Side-chain substitutions in an antibody Fv against a DUF357 protein

The target is a DUF357 domain-containing protein from a Candidatus Bathyarchaeota archaeon: MKKCKDKAEAYIKKIESVFIKVKFKDSRKEVNEIFDYAKRYWLDAKYFFNEKDFASALACISYAEGILDALRLLNLIEFNWE

The starting Fv, with VH and VL each numbered sequentially: VH: QVQLLESGAELARPGASVKLSCKASGYFLFLGRMQWVRQRPGQGLEWIGAIRLANGRTRYSQKFKGKATLTADTSSSTASMQLSSLASEDSAVYYCARSPGMMDYWGQGTSVTVSS VL: DIQMTQSPSSLSASLGGKVTITCKANQDIPGFLAWYQHKPGKGPRLLIYYADYRQSGISSRFSGSGSGRDYSFSISNLEPEDAATYYCLQDKNQPETFGGGTKLEIK

Structure prediction before any mutation:
Amino acid sequence: MKKCKDKAEAYIKKIESVFIKVKFKDSRKEVNEIFDYAKRYWLDAKYFFNEKDFASALACISYAEGILDALRLLNLIEFNWE
Amino acid sequence: QVQLLESGAELARPGASVKLSCKASGYFLFLGRMQWVRQRPGQGLEWIGAIRLANGRTRYSQKFKGKATLTADTSSSTASMQLSSLASEDSAVYYCARSPGMMDYWGQGTSVTVSS
Amino acid sequence: DIQMTQSPSSLSASLGGKVTITCKANQDIPGFLAWYQHKPGKGPRLLIYYADYRQSGISSRFSGSGSGRDYSFSISNLEPEDAATYYCLQDKNQPETFGGGTKLEIK
């Protein structure tokens, strides 16, 4: 429980910084829609965190991270992990 | 494209129960939620509750505890709401809506009319 | 429960004009606020989420702002199809709660 809370909190902050720094390398509608899914799961992570459902929060933020990293590895968006 | 198909209009007598369904077409989101909202005639929107599709956990507003029961069948991508002990104040349009994040896609609504 | 006070309850405005609607929460909801448009016979439509993020496909004429307890929503360059009822929604905590709504009429 405490490990899930601490990790969820840290990852939520990490992903928030990506939304500020990201640069789009591809302007296709589909890339923007997939990126928006990461934002929506980041919001759900915060929602579950506020409800003290830290396992669900961690699952949602990990999914958001996976989406963003896949887009980054495909060079569809650009950012640096901090 | 995501679409939510709600079940058809219901006419019921006081004291009866009805079950409304909401089927998602397209991709099923394991980490998603299906949420339910109603609007009584001349009134604003009221949040009823939500069910997490991955594990069936539910939350209800206090007003609807004992009135509404939410279920989901992941194999058919269908969420359901049973309304019990119907009374005239339960006459409303009932919406399903999906998450993650905010409720971004909504059904067209199911009308429930409770009359003697 | 978090209560949302939405103002005004109704509003009349001219084509091409601008309107602003406000919602105030009775406790801090840091950014956990969305704005919906609702027309008779249709499901509500998400316009703005997380206070100021515009939903994909929504015109830049719609905007949101605010923080803490105080949030605003604006529509610029009003068009006839903007006639609708608008609602804010908080989802910081369950139960999620809507504001009372604002009925917008276009003259």

All structures and effects here come from computation, not experiment.

1. When you put VH R52->Y/G101->R into the binder, predicted affinity falls. VH R52 in CDR-H2 normally lies against target F48 and hydrogen-bonds to target S56, while the backbone of VH G101 in CDR-H3 bonds to target D44. The mutant cannot be placed reliably, so its contacts offer no explanation.

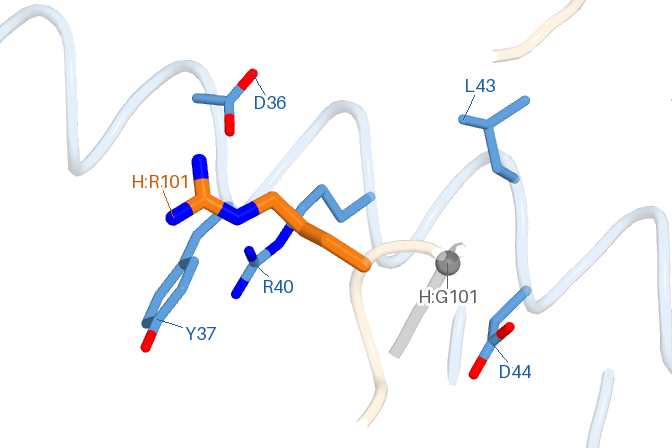
VH G101->R overlaid on the earlier pose near target D36, Y37, R40, L43 and D44, with the old residue gray, the new one orange and the target blue. The close-ups each come from a single predicted structure, whose polar contacts are dashed; the text goes by what most predictions agree on, which may be fewer bonds.

2. Grafting VL Y53->F/S56->G onto the reference, still the starting Fv, leaves its predicted grip about the same. In CDR-L2, VL F53 rests on target K39 just as the tyrosine does, so the hydroxyl looks dispensable. VL position 56 stays peripheral, brushing target D36 instead of E33.

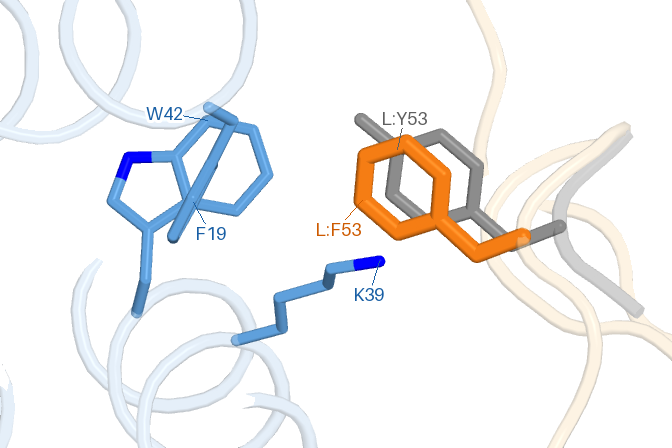
VL Y53->F with target F19, K39 and W42.

3. The next change is VH L31->F/VL F32->L, and predicted binding hardly moves. In CDR-H1, VH F31 keeps the leucine's contacts with target Y41, A59 and Y63 but loses C60. In CDR-L1, VL L32 gives up the ring's packing on target K46, while VL K92 and N93 pick up target N50. Gains and losses may cancel.

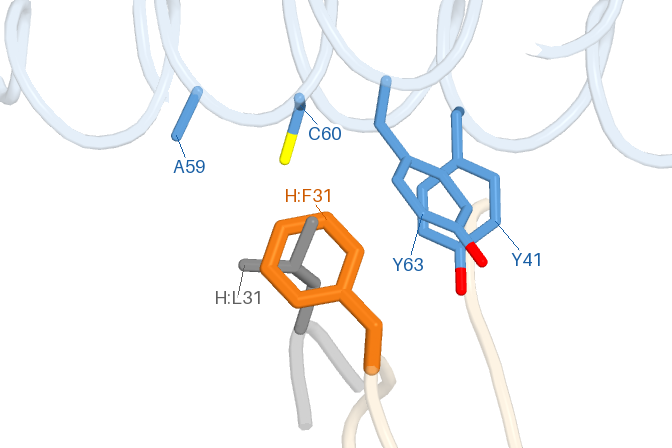
VH L31->F with target Y41, A59, C60 and Y63.

4. The VH R59->N/VL Q94->M mutant is predicted to perform on par with the reference. VH R59 in CDR-H2 only grazes target E51, so asparagine has little to lose. In CDR-L3, VL M94 cannot make the glutamine's hydrogen bond to target Y47, but it packs on Y47 and E51 and keeps the backbone bond to E51, which may compensate.

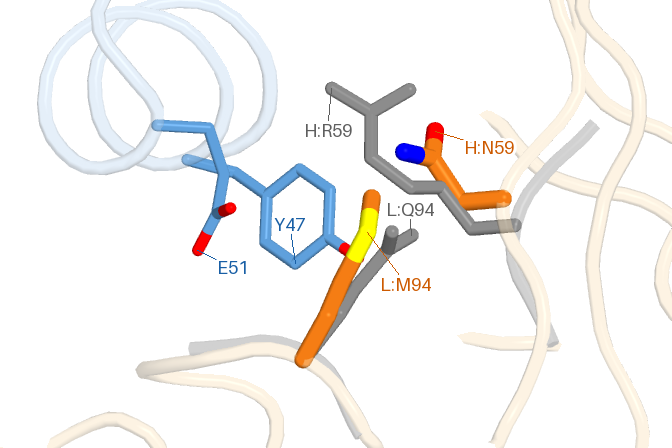
VL Q94->M and VH R59->N with target Y47 and E51.

5. With VL F32->H/Y53->W, predicted affinity rises sharply. VL H32 sits on target K46 much as phenylalanine does. Where VL Y53 reaches only target K39, tryptophan also covers F19 and W42, although VL Y49 loses its hydrogen bond to target D36. The larger indole plausibly buries more of this aromatic patch, but the pair alone cannot assign credit. This mutant becomes the reference.

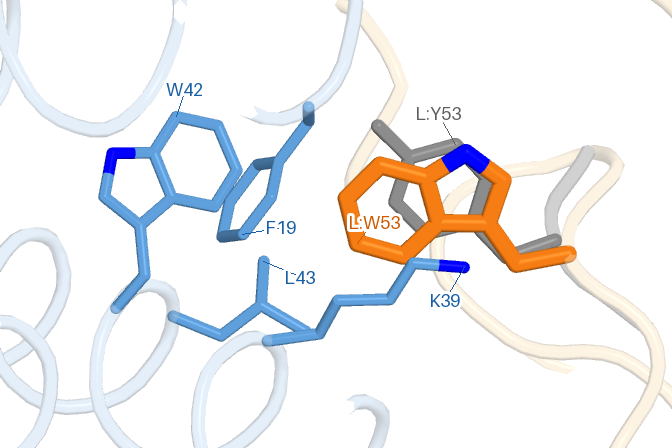
VL Y53->W with target F19, K39, W42 and L43.

6. Adding VH G101->P/VL Q55->A loosens the predicted grip. Proline has no backbone NH, and the bond from VH position 101 to target D44 gives way to packing on R40. In CDR-L2, alanine removes the hydrogen bond from VL Q55 to target R40, and VH P100 also comes off that arginine. Either substitution could be responsible.

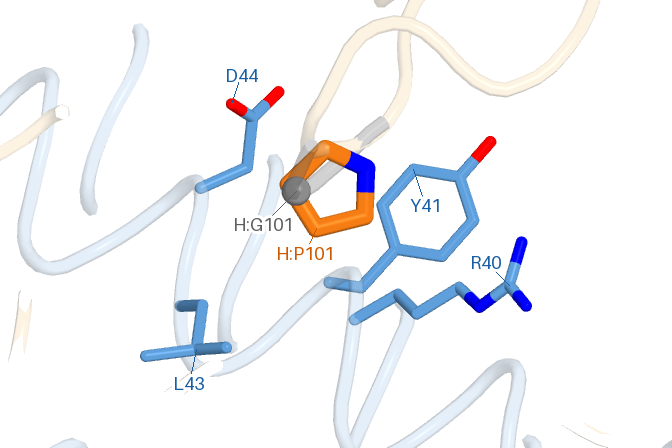
VH G101->P with target R40, Y41, L43 and D44.

7. Next comes VH L29->P/G32->A, with essentially no change in predicted binding. In CDR-H1, VH P29 loses most of the leucine's packing on target Y41, and VH A32 drops the glycine's faint contact there. VH L31 trades target Y41 and Y63 for C60, while VH F30 engages Y41 and A59. The loop seems able to settle in comparable ways.

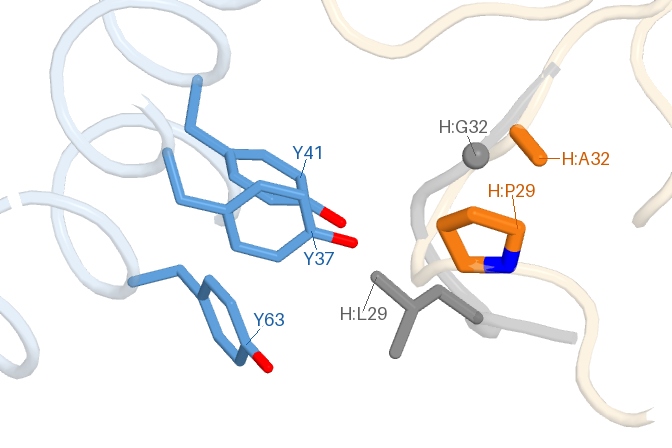
VH L29->P and G32->A with target Y37, Y41 and Y63.

8. The VL Q94->Y mutant is predicted to roughly match the reference. Glutamine packs on target Y47 and E51 and hydrogen-bonds to Y47, whereas tyrosine only skims them. VH R33 and VL E96 lose their bonds to Y47 too. New ones, from VH Y27 to target Y63 and VL Y49 to target D36, may offset this.

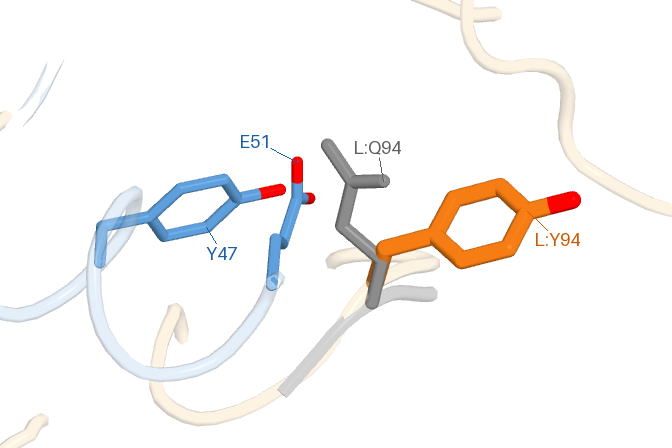
VL Q94->Y with target Y47 and E51.

9. Put VH M102->V into CDR-H3 and predicted affinity holds. Methionine makes only glancing contact with target L43, while the shorter, branched valine rests against R40. VH L29 meanwhile leaves target Y41, so this looks like an even trade.

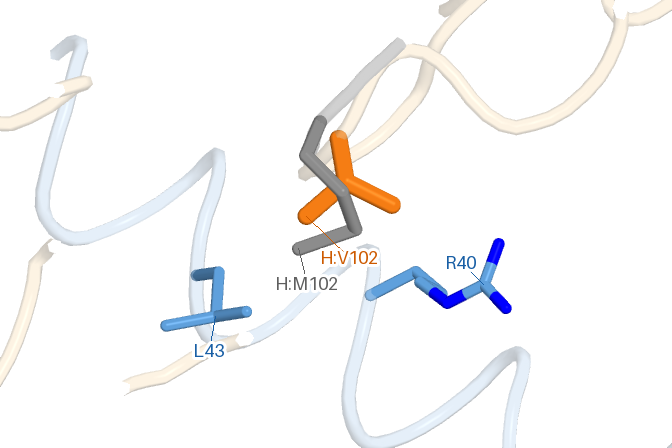
VH M102->V with target R40 and L43.

10. Grafting on VL Y49->F/S56->T leaves the predicted grip much as it is. At framework position 49, phenylalanine keeps the tyrosine's contact with target L43 and adds K39. VL T56 packs on target E33 and hydrogen-bonds to D36, both of which serine merely brushes. Lost bonds from VH R33 and VL E96 to target Y47 may balance these gains.

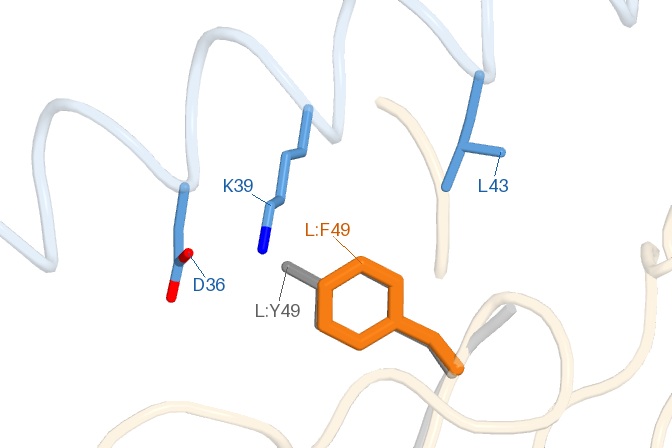
VL Y49->F with target D36, K39 and L43.

11. The change is now VH L31->F/VL W53->Y, and predicted binding declines steeply. VH F31 stays on target Y41 and swaps Y63 for A59. VL Y53 retains target K39 but uncovers F19 and W42. I suspect the missing indole, since VH F31 is tolerated in mutant 3, although both substitutions may contribute.

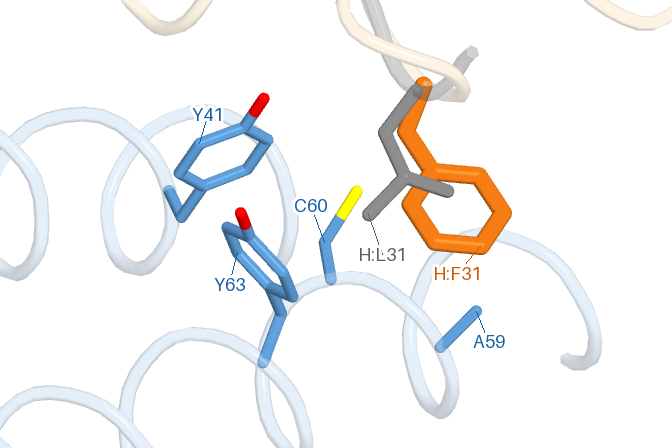
VH L31->F with target Y41, A59, C60 and Y63.

12. The VL W53->F mutant is predicted to do worse than the reference. Like tyrosine, phenylalanine reaches target K39 but not F19 or W42, and the recovered bond from VL Y49 to target D36 does not make up for it. This single substitution isolates the tryptophan's value and suggests that ring size matters here.

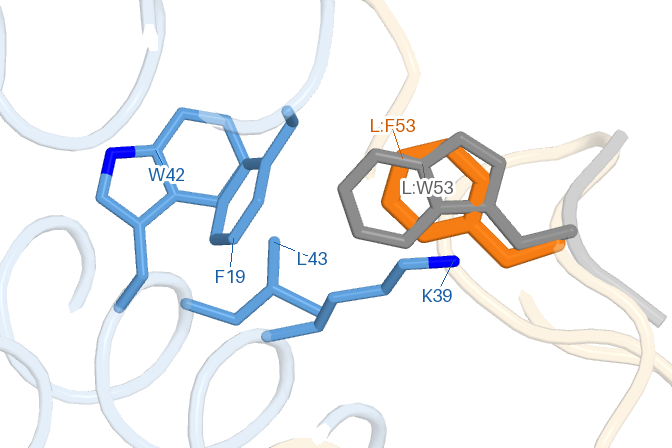
VL W53->F with target F19, K39, W42 and L43.

13. When you introduce VH G101->K/Y105->M, predicted affinity drops. VH K101 keeps the backbone bond to target D44 and adds packing on L43, but forms no salt bridge. VH M105, also in CDR-H3, loses the tyrosine's slight contact with target R40. VL H32, Q94 and E96 lose packing on target K46, E51 and Y47, respectively. Arginine, proline and lysine at VH 101 all appear in losing pairs, so perhaps a side chain crowds this spot, though none is tested alone.

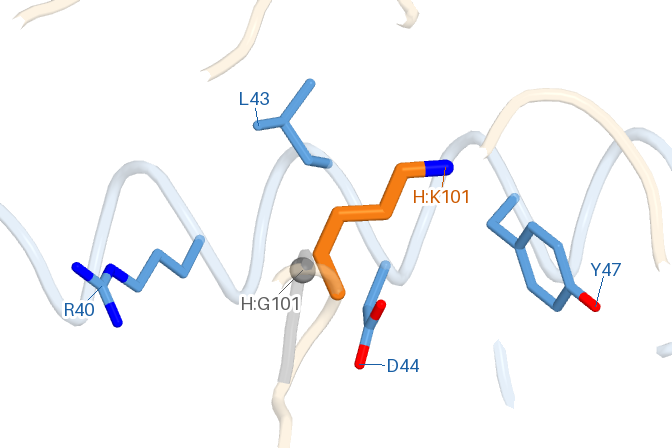
VH G101->K with target R40, L43, D44 and Y47.

14. Adding VH R52->I/VL D91->K makes little difference to the predicted grip. VH I52 keeps target F48 but loses the arginine's salt bridge to D53 and hydrogen bond to S56. In CDR-L3, VL K91 forms a salt bridge with target D44 and packs on Y47, which the aspartate hardly reaches. One charge pair may be replacing another.

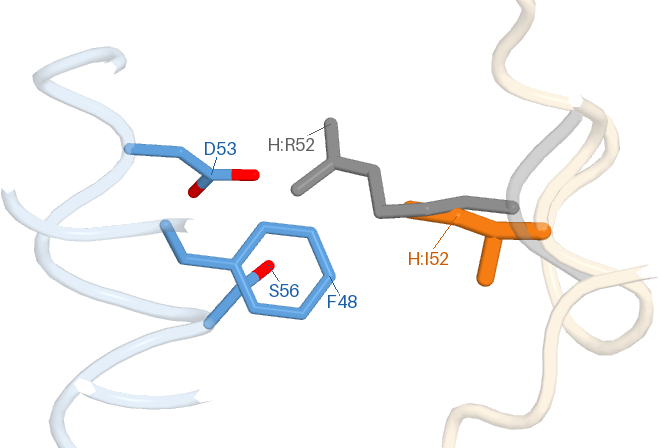
VH R52->I with target F48, D53 and S56.

15. A single change, VH P100->F, gives a large improvement in predicted binding. Proline already packs on target R40 and Y41. Phenylalanine keeps both, extends to Y37 and makes a backbone hydrogen bond to R40. The likely benefit is a ring that suits tyrosines and an arginine's flat face, together with a backbone freed from proline. This outweighs VH L29 and L31 leaving target Y41, and the mutant becomes the reference.

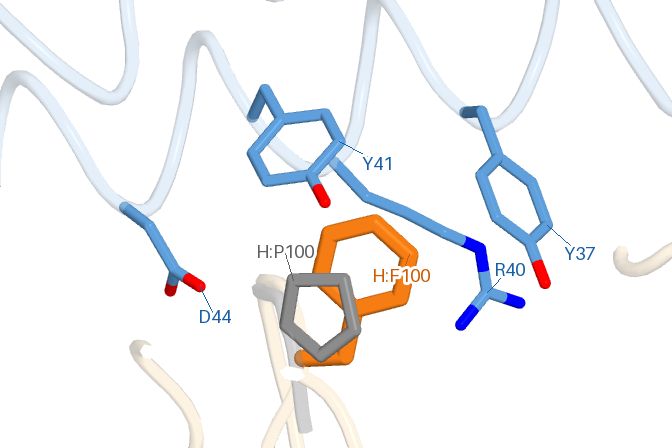
VH P100->F with target Y37, R40, Y41 and D44.

16. The VH L31->F/M102->V mutant is predicted to outperform the reference. VH L31 now packs only on target C60, whereas phenylalanine spans F48, S56, A59, C60 and Y63. Valine keeps the methionine's contact with target R40, which VL Y49 also engages. Neither substitution yields a gain in earlier mutants, so VH F100 may have changed how they fit, but their shares cannot be separated. Both are carried forward.

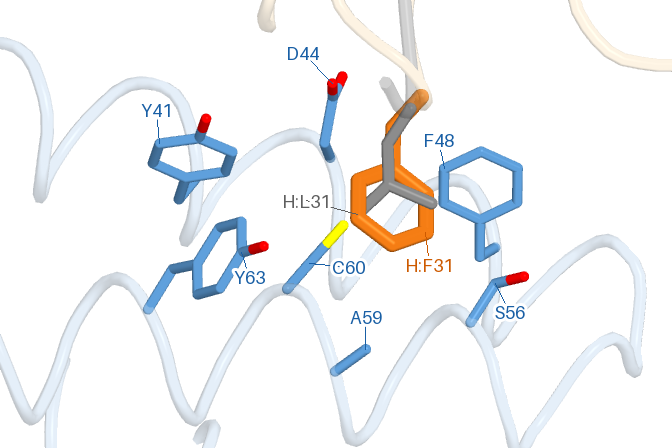
VH L31->F with target F48, S56, A59, C60 and Y63.

17. With VH R33->Y in CDR-H1, predicted affinity falls. Arginine forms a salt bridge with target D44 and lies against Y47. Tyrosine keeps that packing, hydrogen-bonds to Y47 and adds F48, but cannot supply the charge. Pairing with the aspartate apparently matters more than extra aromatic contact, so the arginine stays.

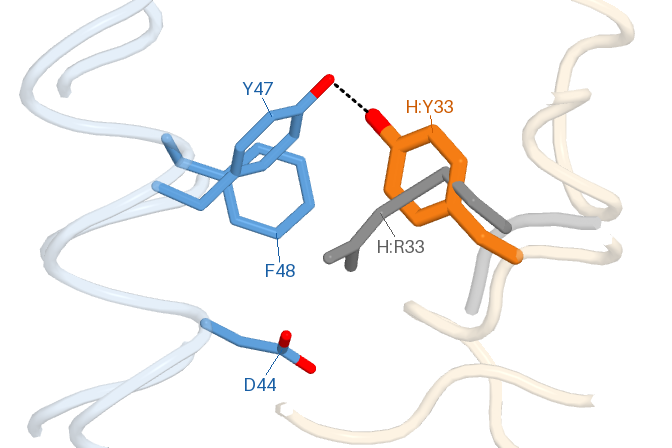
VH R33->Y with target D44, Y47 and F48.

The best design is mutant 16, predicted to bind far better than the start, with a confidently modelled interface. It carries VH L31->F/P100->F/M102->V and VL F32->H/Y53->W.

Its sequence is: VH: QVQLLESGAELARPGASVKLSCKASGYFLFFGRMQWVRQRPGQGLEWIGAIRLANGRTRYSQKFKGKATLTADTSSSTASMQLSSLASEDSAVYYCARSFGVMDYWGQGTSVTVSS VL: DIQMTQSPSSLSASLGGKVTITCKANQDIPGHLAWYQHKPGKGPRLLIYYADWRQSGISSRFSGSGSGRDYSFSISNLEPEDAATYYCLQDKNQPETFGGGTKLEIK

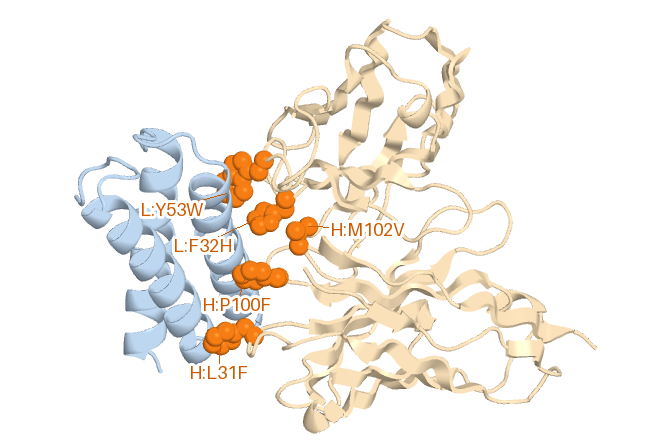
The final complex, with the target pale blue, the binder pale orange and the substituted side chains as orange spheres.

For this largely helical surface, the predictions favor well-placed aromatic rings backed by charge pairs. The clearest preferences are tryptophan at VL 53, over target F19, K39, W42 and L43, and phenylalanine at VH 100, against target Y37, R40 and Y41. With those present, VH F31 and V102 help as a pair, covering the target's A59/C60/Y63 patch and R40.

Target D44 is best served by arginine at VH 33 and the backbone of glycine at VH 101. Around that core, VH D104 and VL Q55 engage target R40, VL H32 and Y50 hydrogen-bond to target K46, and VH arginines 52, 57 and 59 pair with target D53 or E51, though these contacts are not tested individually.

The predictions argue against a smaller ring at VL 53, against losing the charge at VH 33 and, less certainly, against replacing VH G101. VH 29 and 32 and VL 56 and 94 tolerate the substitutions tried, without a predicted gain.